Mutational analysis of a minibinder against a sulfotransferase family protein

Target, a sulfotransferase family protein from a Verrucomicrobiota bacterium: MKDRPASRPEGSRLHQSAGSPGSFRSTFDESTQLVEGAARQGRVWRQRPPVLIVGAHRSGTTATARALELLGLQIGQQLDSHRESRPLQKLHEDYLQRVGAAWYNPQAFLKWIGTAEGKQDCSSYLRTNVRRGFARIFGYRRNPKGLWLRVRLNFGARWGWKEPRTTLFAPAWLEIFPEARIVHVVRDAEAAASSIRERELKFQAAGDPPTPNLADLNYCTQLVQTYLAAGEQLADSPNYQRLQFEELQANPPAMLEQLGNFCDLRVARRDLSAAAASIRPARVRSTFS

Starting binder: SKEFREKVEEIVEKYVEEYMELSKQADEVDDKYEAEKKELKKKGKDTPKAFKELQDKRIKDMEPVAKKQDKHMEKVFKALDDLAKKMAK

Computed backbone of the complex, before any changes:
Amino acid sequence: MKDRPASRPEGSRLHQSAGSPGSFRSTFDESTQLVEGAARQGRVWRQRPPVLIVGAHRSGTTATARALELLGLQIGQQLDSHRESRPLQKLHEDYLQRVGAAWYNPQAFLKWIGTAEGKQDCSSYLRTNVRRGFARIFGYRRNPKGLWLRVRLNFGARWGWKEPRTTLFAPAWLEIFPEARIVHVVRDAEAAASSIRERELKFQAAGDPPTPNLADLNYCTQLVQTYLAAGEQLADSPNYQRLQFEELQANPPAMLEQLGNFCDLRVARRDLSAAAASIRPARVRSTFS
Amino acid sequence: SKEFREKVEEIVEKYVEEYMELSKQADEVDDKYEAEKKELKKKGKDTPKAFKELQDKRIKDMEPVAKKQDKHMEKVFKALDDLAKKMAK
Repeated sequence: MKDRPASRPEGSRLHQSAGSPGSFRSTFDESTQLVEGAARQGRVWRQRPPVLIVGAHRSGTTATARALELLGLQIGQQLDSHRESRPLQKLHEDYLQRVGAAWYNPQAFLKWIGTAEGKQDCSSYLRTNVRRGFARIFGYRRNPKGLWLRVRLNFGARWGWKEPRTTLFAPAWLEIFPEARIVHVVRDAEAAASSIRERELKFQAAGDPPTPNLADLNYCTQLVQTYLAAGEQLADSPNYQRLQFEELQANPPAMLEQLGNFCDLRVARRDLSAAAASIRPARVRSTFS
Repeated sequence: SKEFREKVEEIVEKYVEEYMELSKQADEVDDKYEAEKKELKKKGKDTPKAFKELQDKRIKDMEPVAKKQDKHMEKVFKALDDLAKKMAK
């Protein structure tokens, strides 16, 4: 059972290594503008429903989350290199382990959450932990910027998160946030599966204990297809948007404008250009033949 | 407006040190839980039941810190909400 983030370096002696003046001032200006906007409208605010960016591991969810963040989606600040909150990962991992499952072996969990009792138990677990640890779980802690971002939520900032296990947990999250907007990022299943397998082989070459079955390409393909099926079951939700990652790569500006509208983001042209530039193009085969 | 922005900055700066201190206290509880979880795995005792008991303990240990965080955020939100209402006139 591999729980291997990039190691948590001692180099974070300050609450945040990203205390750069520009980063703090930008967050402050945004928070002030949001509060001022609410005041002009006479609103006493409320936290909006979140955007859940879901999809199998290695399906382009990180690139999608970065682009949406550039468009103004608030996903927290104490995130790992994949734009995921480590406490949120652990919240999901701990529940999976409680039911004898794992992200790489989700079947016992999927059977469990498919029952009314399982969904209720899972949603109660999530609700209790979120109520007593919101800032920790969603990455709004340990620096002054975290307070400003927390303030923005209560004055109507569009927010959300990206963490692939959310794909499995979504039925329980929707009990807590029934108006959540789902961005389901989909990539060619064999490409995603190959990426999962290659990362496992890299870990093993570095001396890590093997994760069961992840060196087997057929197993990884079925695992990705399991996540795809779980995400597609959410399509009956009125707030569901499927995003084919290859289409995002082929035409980032058009796809990101559509996605920003779906997420109810006020998209400035400059932000759209920056977000589009953050999407690496797919590798193009030479013209035919 | 400039006056509104200055008042918002003043309010948030008043509360930022307590925010960071409470966040540190919450991290300390989480770090203790992670160390206990790692020990279970090392001993091969990481059963579903053991994880549930450890998670329940973490929730209990977090409760006093979470209550302080809630009270602190309530003060921040009330101060900003009161300011927003005054400026809406």

All structures and effects on binding reported here were computed, not measured experimentally.

(1) The variant p.Phe4Trp/p.Asp70Pro altered both helices of the starting binder, the initial lead. Phe4 (helix 1) had rested against target Val35 and Glu36, while Asp70 (helix 2) grazed target Arg131. After these mutations, the binder showed a predicted loss in affinity, and neither was kept. Trp4 additionally reached target Ala39, but Pro70 made no stable contact, and binder Tyr19 lost its hydrogen bond to the backbone of target Tyr140. Proline, which lacks a backbone amide hydrogen, may have disturbed helix 2.

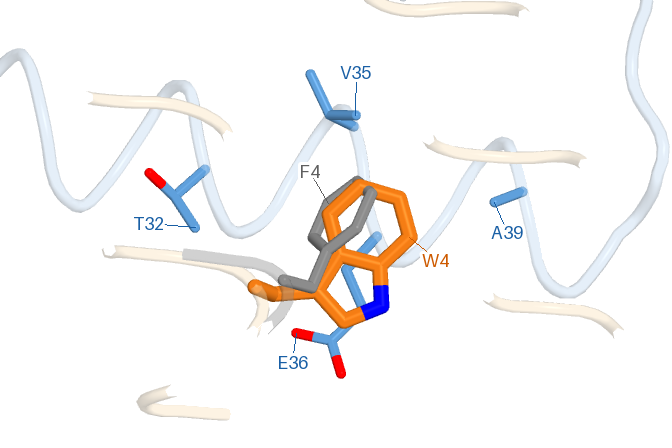
The p.Phe4Trp site, with the old side chain in gray, the new one in orange, and target Thr32, Val35, Glu36 and Ala39 in blue. Dashes in these pictures mark polar contacts in a single prediction; only those that persist from model to model count as bonds in the text.

(2) In p.Ser23Asn/p.Ala88Ile, Ser23 (helix 1) had lain against target Arg142, and Ala88 (helix 2) had no lasting partner. Once mutated, the binder was expected to grip the target about as tightly as the current lead, which was retained. Asn23 stayed against Arg142 and Ile88 met target Ala39, while binder Tyr19 lost its bond to target Tyr140. These changes may have been minor or may have offset one another.

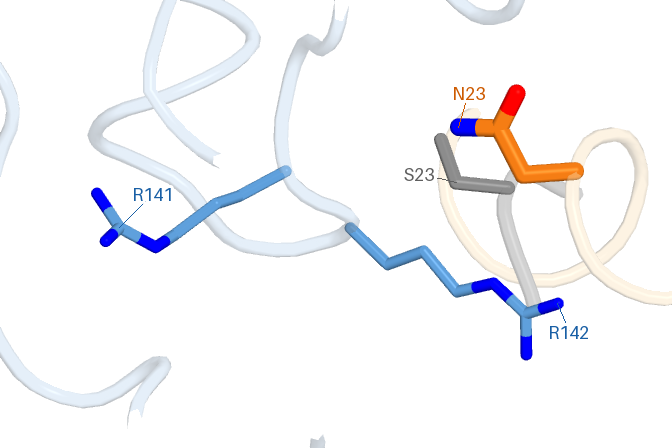
The p.Ser23Asn site with target Arg141 and Arg142.

(3) The mutation p.Val12Ser replaced a helix 1 residue that touched target Leu147 and Trp148. With serine in place, the binder matched the current lead in predicted binding, and valine was kept. Ser12 left Leu147 but maintained contact with Trp148 and hydrogen-bonded to it, which perhaps compensated for the smaller nonpolar surface.

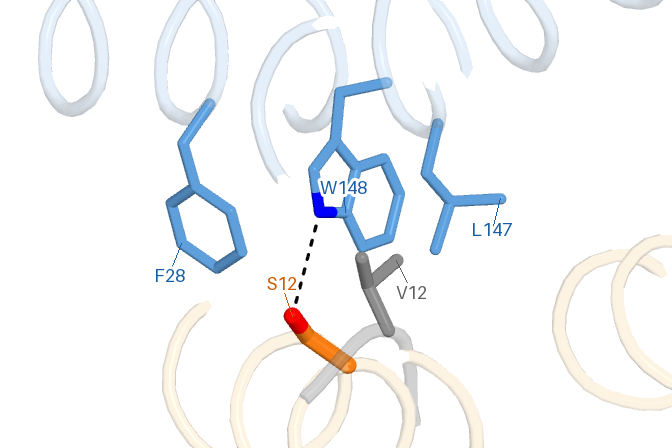
The p.Val12Ser site with target Phe28, Leu147 and Trp148.

(4) The variant p.Phe4Arg/p.Tyr19Gln removed two aromatic rings from helix 1. Phe4 had contacted target Val35 and Glu36. Tyr19 had lain against target Arg141, Gly146 and Leu147, hydrogen-bonding to the backbone of Tyr140 and Gly146. This variant was predicted to bind far more loosely and was discarded. It could not be placed reliably on the target, so its contacts were unknown. Glutamine plausibly failed to fill the tyrosine's niche, although the two mutations were not tested separately.

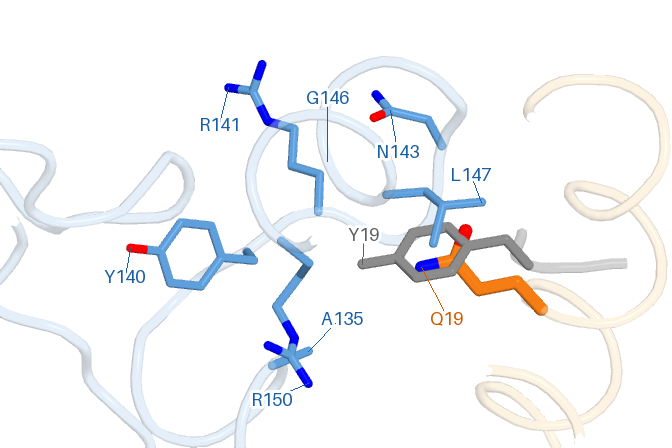
The p.Tyr19Gln site with target residues including Tyr140, Arg141, Gly146 and Leu147.

(5) In p.Phe4Val/p.Lys37Gly, helix 1 gave up the ring beside target Val35 and Glu36 and a lysine salt-bridged to target Asp94. Computed affinity moved downward, and the current lead stood. Val4 touched target Thr32 and Glu36, whereas Gly37 had no stable partner. Hydrogen bonds from binder Tyr33 to target Asp94 and from binder Tyr19 to target Tyr140 also disappeared. Weaker engagement of Asp94 and glycine's low helix propensity were plausible causes, but a cost from valine could not be excluded.

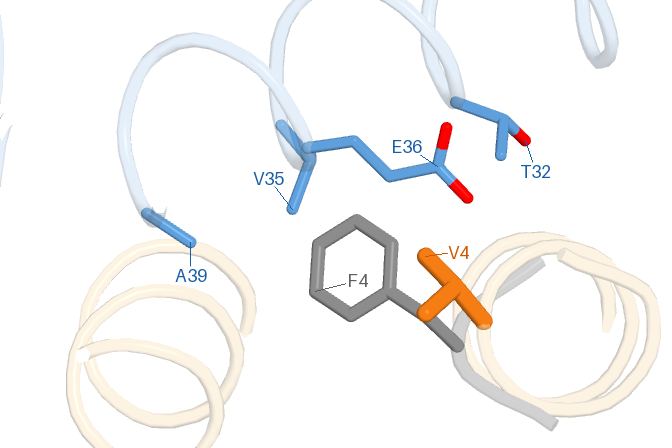
The p.Phe4Val site with target Thr32, Val35, Glu36 and Ala39.

(6) Made alone, p.Phe4Trp enlarged the ring that lay against target Val35 and Glu36. Predicted binding was essentially unchanged, and the mutation was not adopted. Trp4 held no steady contact, while binder Asp27 gained a salt bridge to target Arg136. This suggested that the original contacts at position 4 were dispensable, and it implicated proline in the loss seen in variant 1.

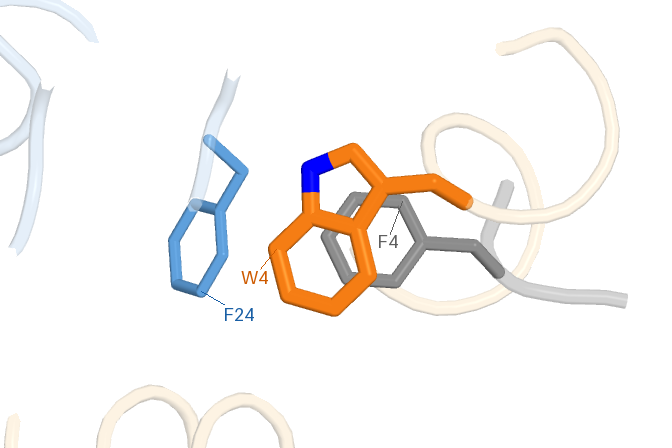
The p.Phe4Trp site with target Phe24, the old binder superimposed on the new pose.

(7) The mutation p.Val8Leu lengthened a helix 1 side chain adjoining target Trp148. Afterward, the binder showed approximate parity in modelled affinity with the current lead, which remained in place. Leu8 kept that contact and reached target Val35, while binder Asp81 parted from target Val44. The extra nonpolar bulk apparently brought no net benefit.

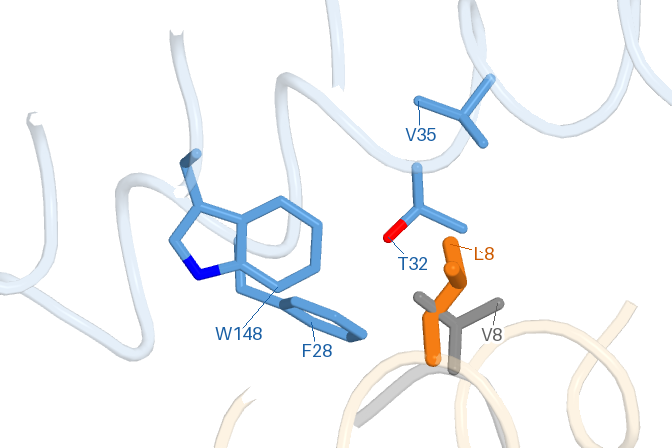
The p.Val8Leu site with target Phe28, Thr32, Val35 and Trp148.

(8) The variant p.Gln55Asn/p.Arg58His altered helix 2. Gln55 had touched target Tyr125, and Arg58 had hydrogen-bonded to target Asn129 while lying near the positive charge of target Arg136. Once both mutations were made, the binder was predicted to grip the target more tightly, and it became the current lead. Asn55 hydrogen-bonded to target Arg98, and His58 made no persistent contact. The gain may have come from the new bond, from relief of repulsion by the mostly neutral histidine, or from both.

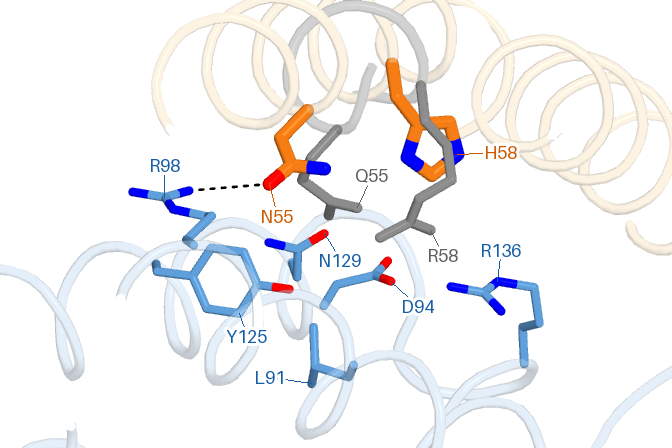
The p.Gln55Asn/p.Arg58His sites with target residues including Arg98, Tyr125, Asn129 and Arg136.

(9) In p.Lys52Arg/p.Glu63Lys, also on helix 2, Lys52 had rested against target Arg98, and Glu63 had formed a salt bridge with target Arg132. With both mutations in place, the binder roughly matched the current lead in computed binding and was not pursued. Each new side chain put positive charge beside the corresponding target arginine. The pose shifted, so that binder Phe4 and Glu9 lost contacts while Val8, Met20 and Phe51 gained others. This rearrangement may have absorbed the electrostatic cost.

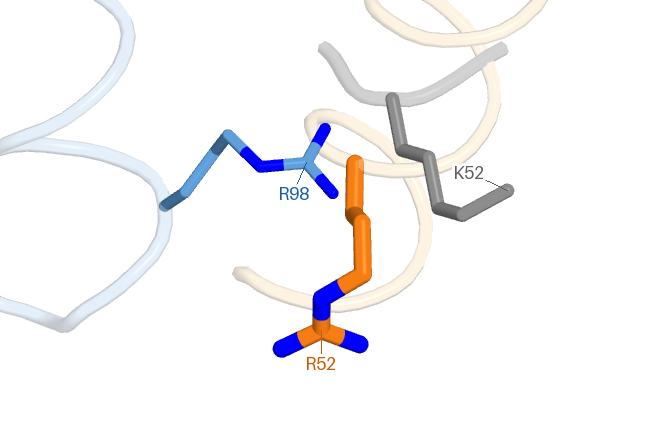
The p.Lys52Arg site with target Arg98.

(10) The mutation p.Asp81Ser shortened a helix 2 residue that, in the current lead, touched and hydrogen-bonded to target Trp45. The variant was predicted to bind much like that lead, and aspartate was retained. Ser81 only brushed target Phe155, suggesting that the Trp45 interaction had contributed little.

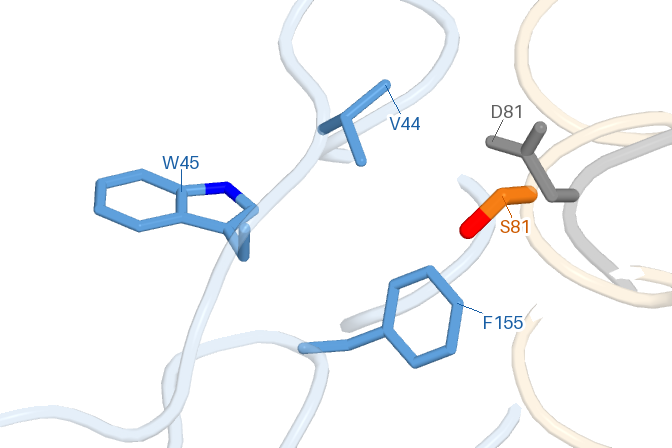
The p.Asp81Ser site with target Val44, Trp45 and Phe155.

(11) The variant p.Glu9Met/p.Lys41Arg changed helix 1, where Glu9 had contacted target Phe28 and Lys41 lacked a stable partner. Expected affinity did not move appreciably, and neither mutation was kept. Met9 remained against Phe28, Arg41 skimmed target Gln97, and the backbone of binder Asp46 gained a hydrogen bond to that glutamine. The contacts did not explain why these additions brought no benefit.

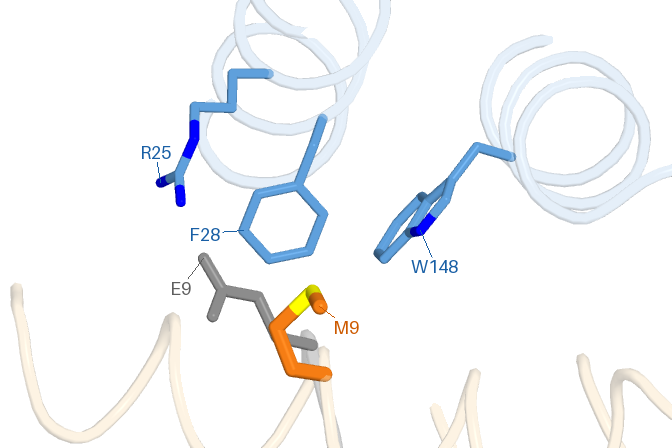
The p.Glu9Met site with target Arg25, Phe28 and Trp148.

(12) The mutation p.Ser23Asn was next made alone, replacing the helix 1 serine beside target Arg142. Predicted binding was improved, and this variant became the current lead. Asn23 lay against target Arg141 and hydrogen-bonded to its backbone, while binder Asp27 lost contact with target Arg142. The longer amide side chain probably helped secure this target loop. It had not formed that bond in variant 2, so its benefit appeared to depend on the rest of the binder sequence.

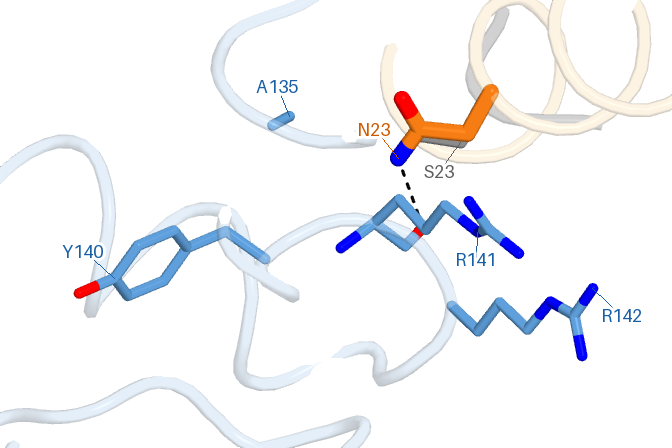
The p.Ser23Asn site with target Ala135, Tyr140, Arg141 and Arg142.

(13) In p.Val16Ala/p.Phe77Asp, Val16 (helix 1) had only lightly touched target Pro144 and Leu147, while Phe77 (helix 2) rested on target Val151 and Asn154. After these mutations, the binder showed a predicted gain in affinity, and both were carried forward. Ala16 settled against Pro144, and Asp77 formed a salt bridge with target Arg150 and a hydrogen bond with Asn154. Elsewhere, binder Asp30 paired with target Arg141, and binder Tyr19 reached target Ala135. A carboxylate likely suited this partly polar, basic patch, and alanine may have allowed a closer fit, but neither effect was isolated.

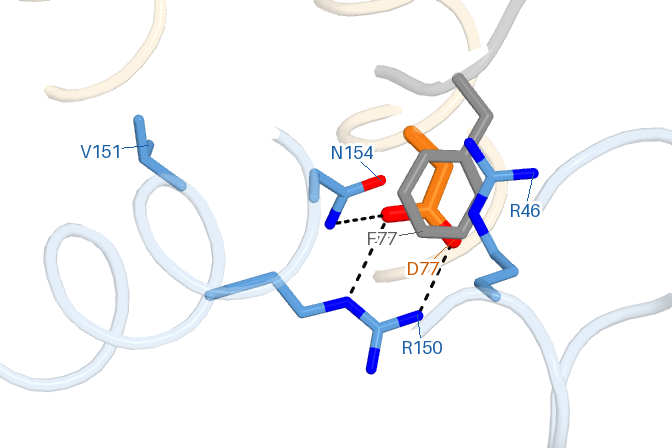
The p.Phe77Asp site with target Arg46, Arg150, Val151 and Asn154.

(14) The variant p.Phe4Leu/p.Tyr15His altered helix 1, where Phe4 now lay against target Phe28 and Phe155, and Tyr15 grazed target Leu147. Once mutated, the binder was expected to grip about as tightly as the current lead, which was kept. Leu4 contacted target Val35 and Glu36, His15 remained marginal, and binder Asp30 lost its salt bridge to target Arg141. Position 4 apparently could trade one patch for another at little cost.

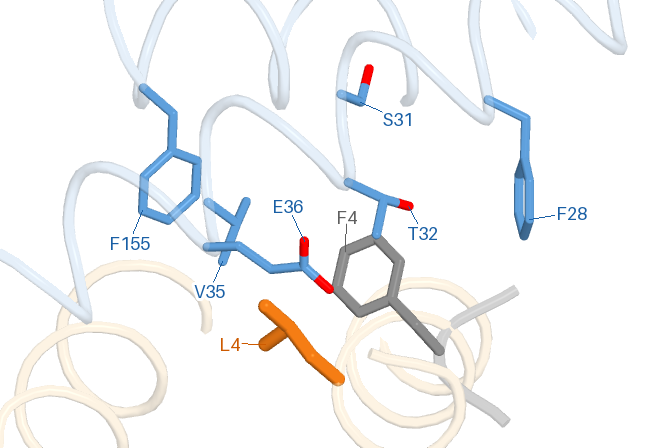
The p.Phe4Leu site with target residues including Phe28, Val35, Glu36 and Phe155.

The best design overall, variant 13, carried p.Val16Ala/p.Ser23Asn/p.Gln55Asn/p.Arg58His/p.Phe77Asp. Its predicted binding was far better than that of the starting binder, and its interface was modelled with confidence.

Final binder: SKEFREKVEEIVEKYAEEYMELNKQADEVDDKYEAEKKELKKKGKDTPKAFKELNDKHIKDMEPVAKKQDKHMEKVDKALDDLAKKMAK

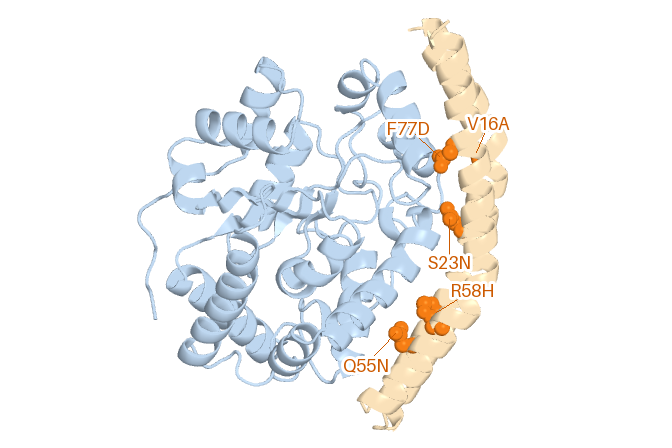
The final complex, with the target in pale blue, the binder in pale orange and side chains differing from the start as orange spheres.

Overall, the predictions favored acidic or neutral hydrogen-bonding side chains opposite the target's many arginines. Binder Asn23, Asp27 and Asp30 engaged target Arg141, binder Asn55 and Asp56 engaged target Arg98, and binder Asp77 engaged target Arg150 and Asn154. The favored design also had a small residue at position 16 and histidine rather than arginine at 58, although each arrived with a second mutation.

Nonpolar binder residues Val8, Val12, Met73 and Leu80 covered the target helix bearing Leu147, Trp148, Val151 and Phe155. Positions 8 and 12 tolerated the substitutions tried, and 73 and 80 were not varied. Extra bulk at 4 or 8 gave no predicted advantage. On the evidence of paired mutations, the predictions favored keeping Tyr19 against the target loop around Tyr140, keeping Tyr33 and Lys37 on target Asp94, and avoiding proline or glycine within the binder's helices.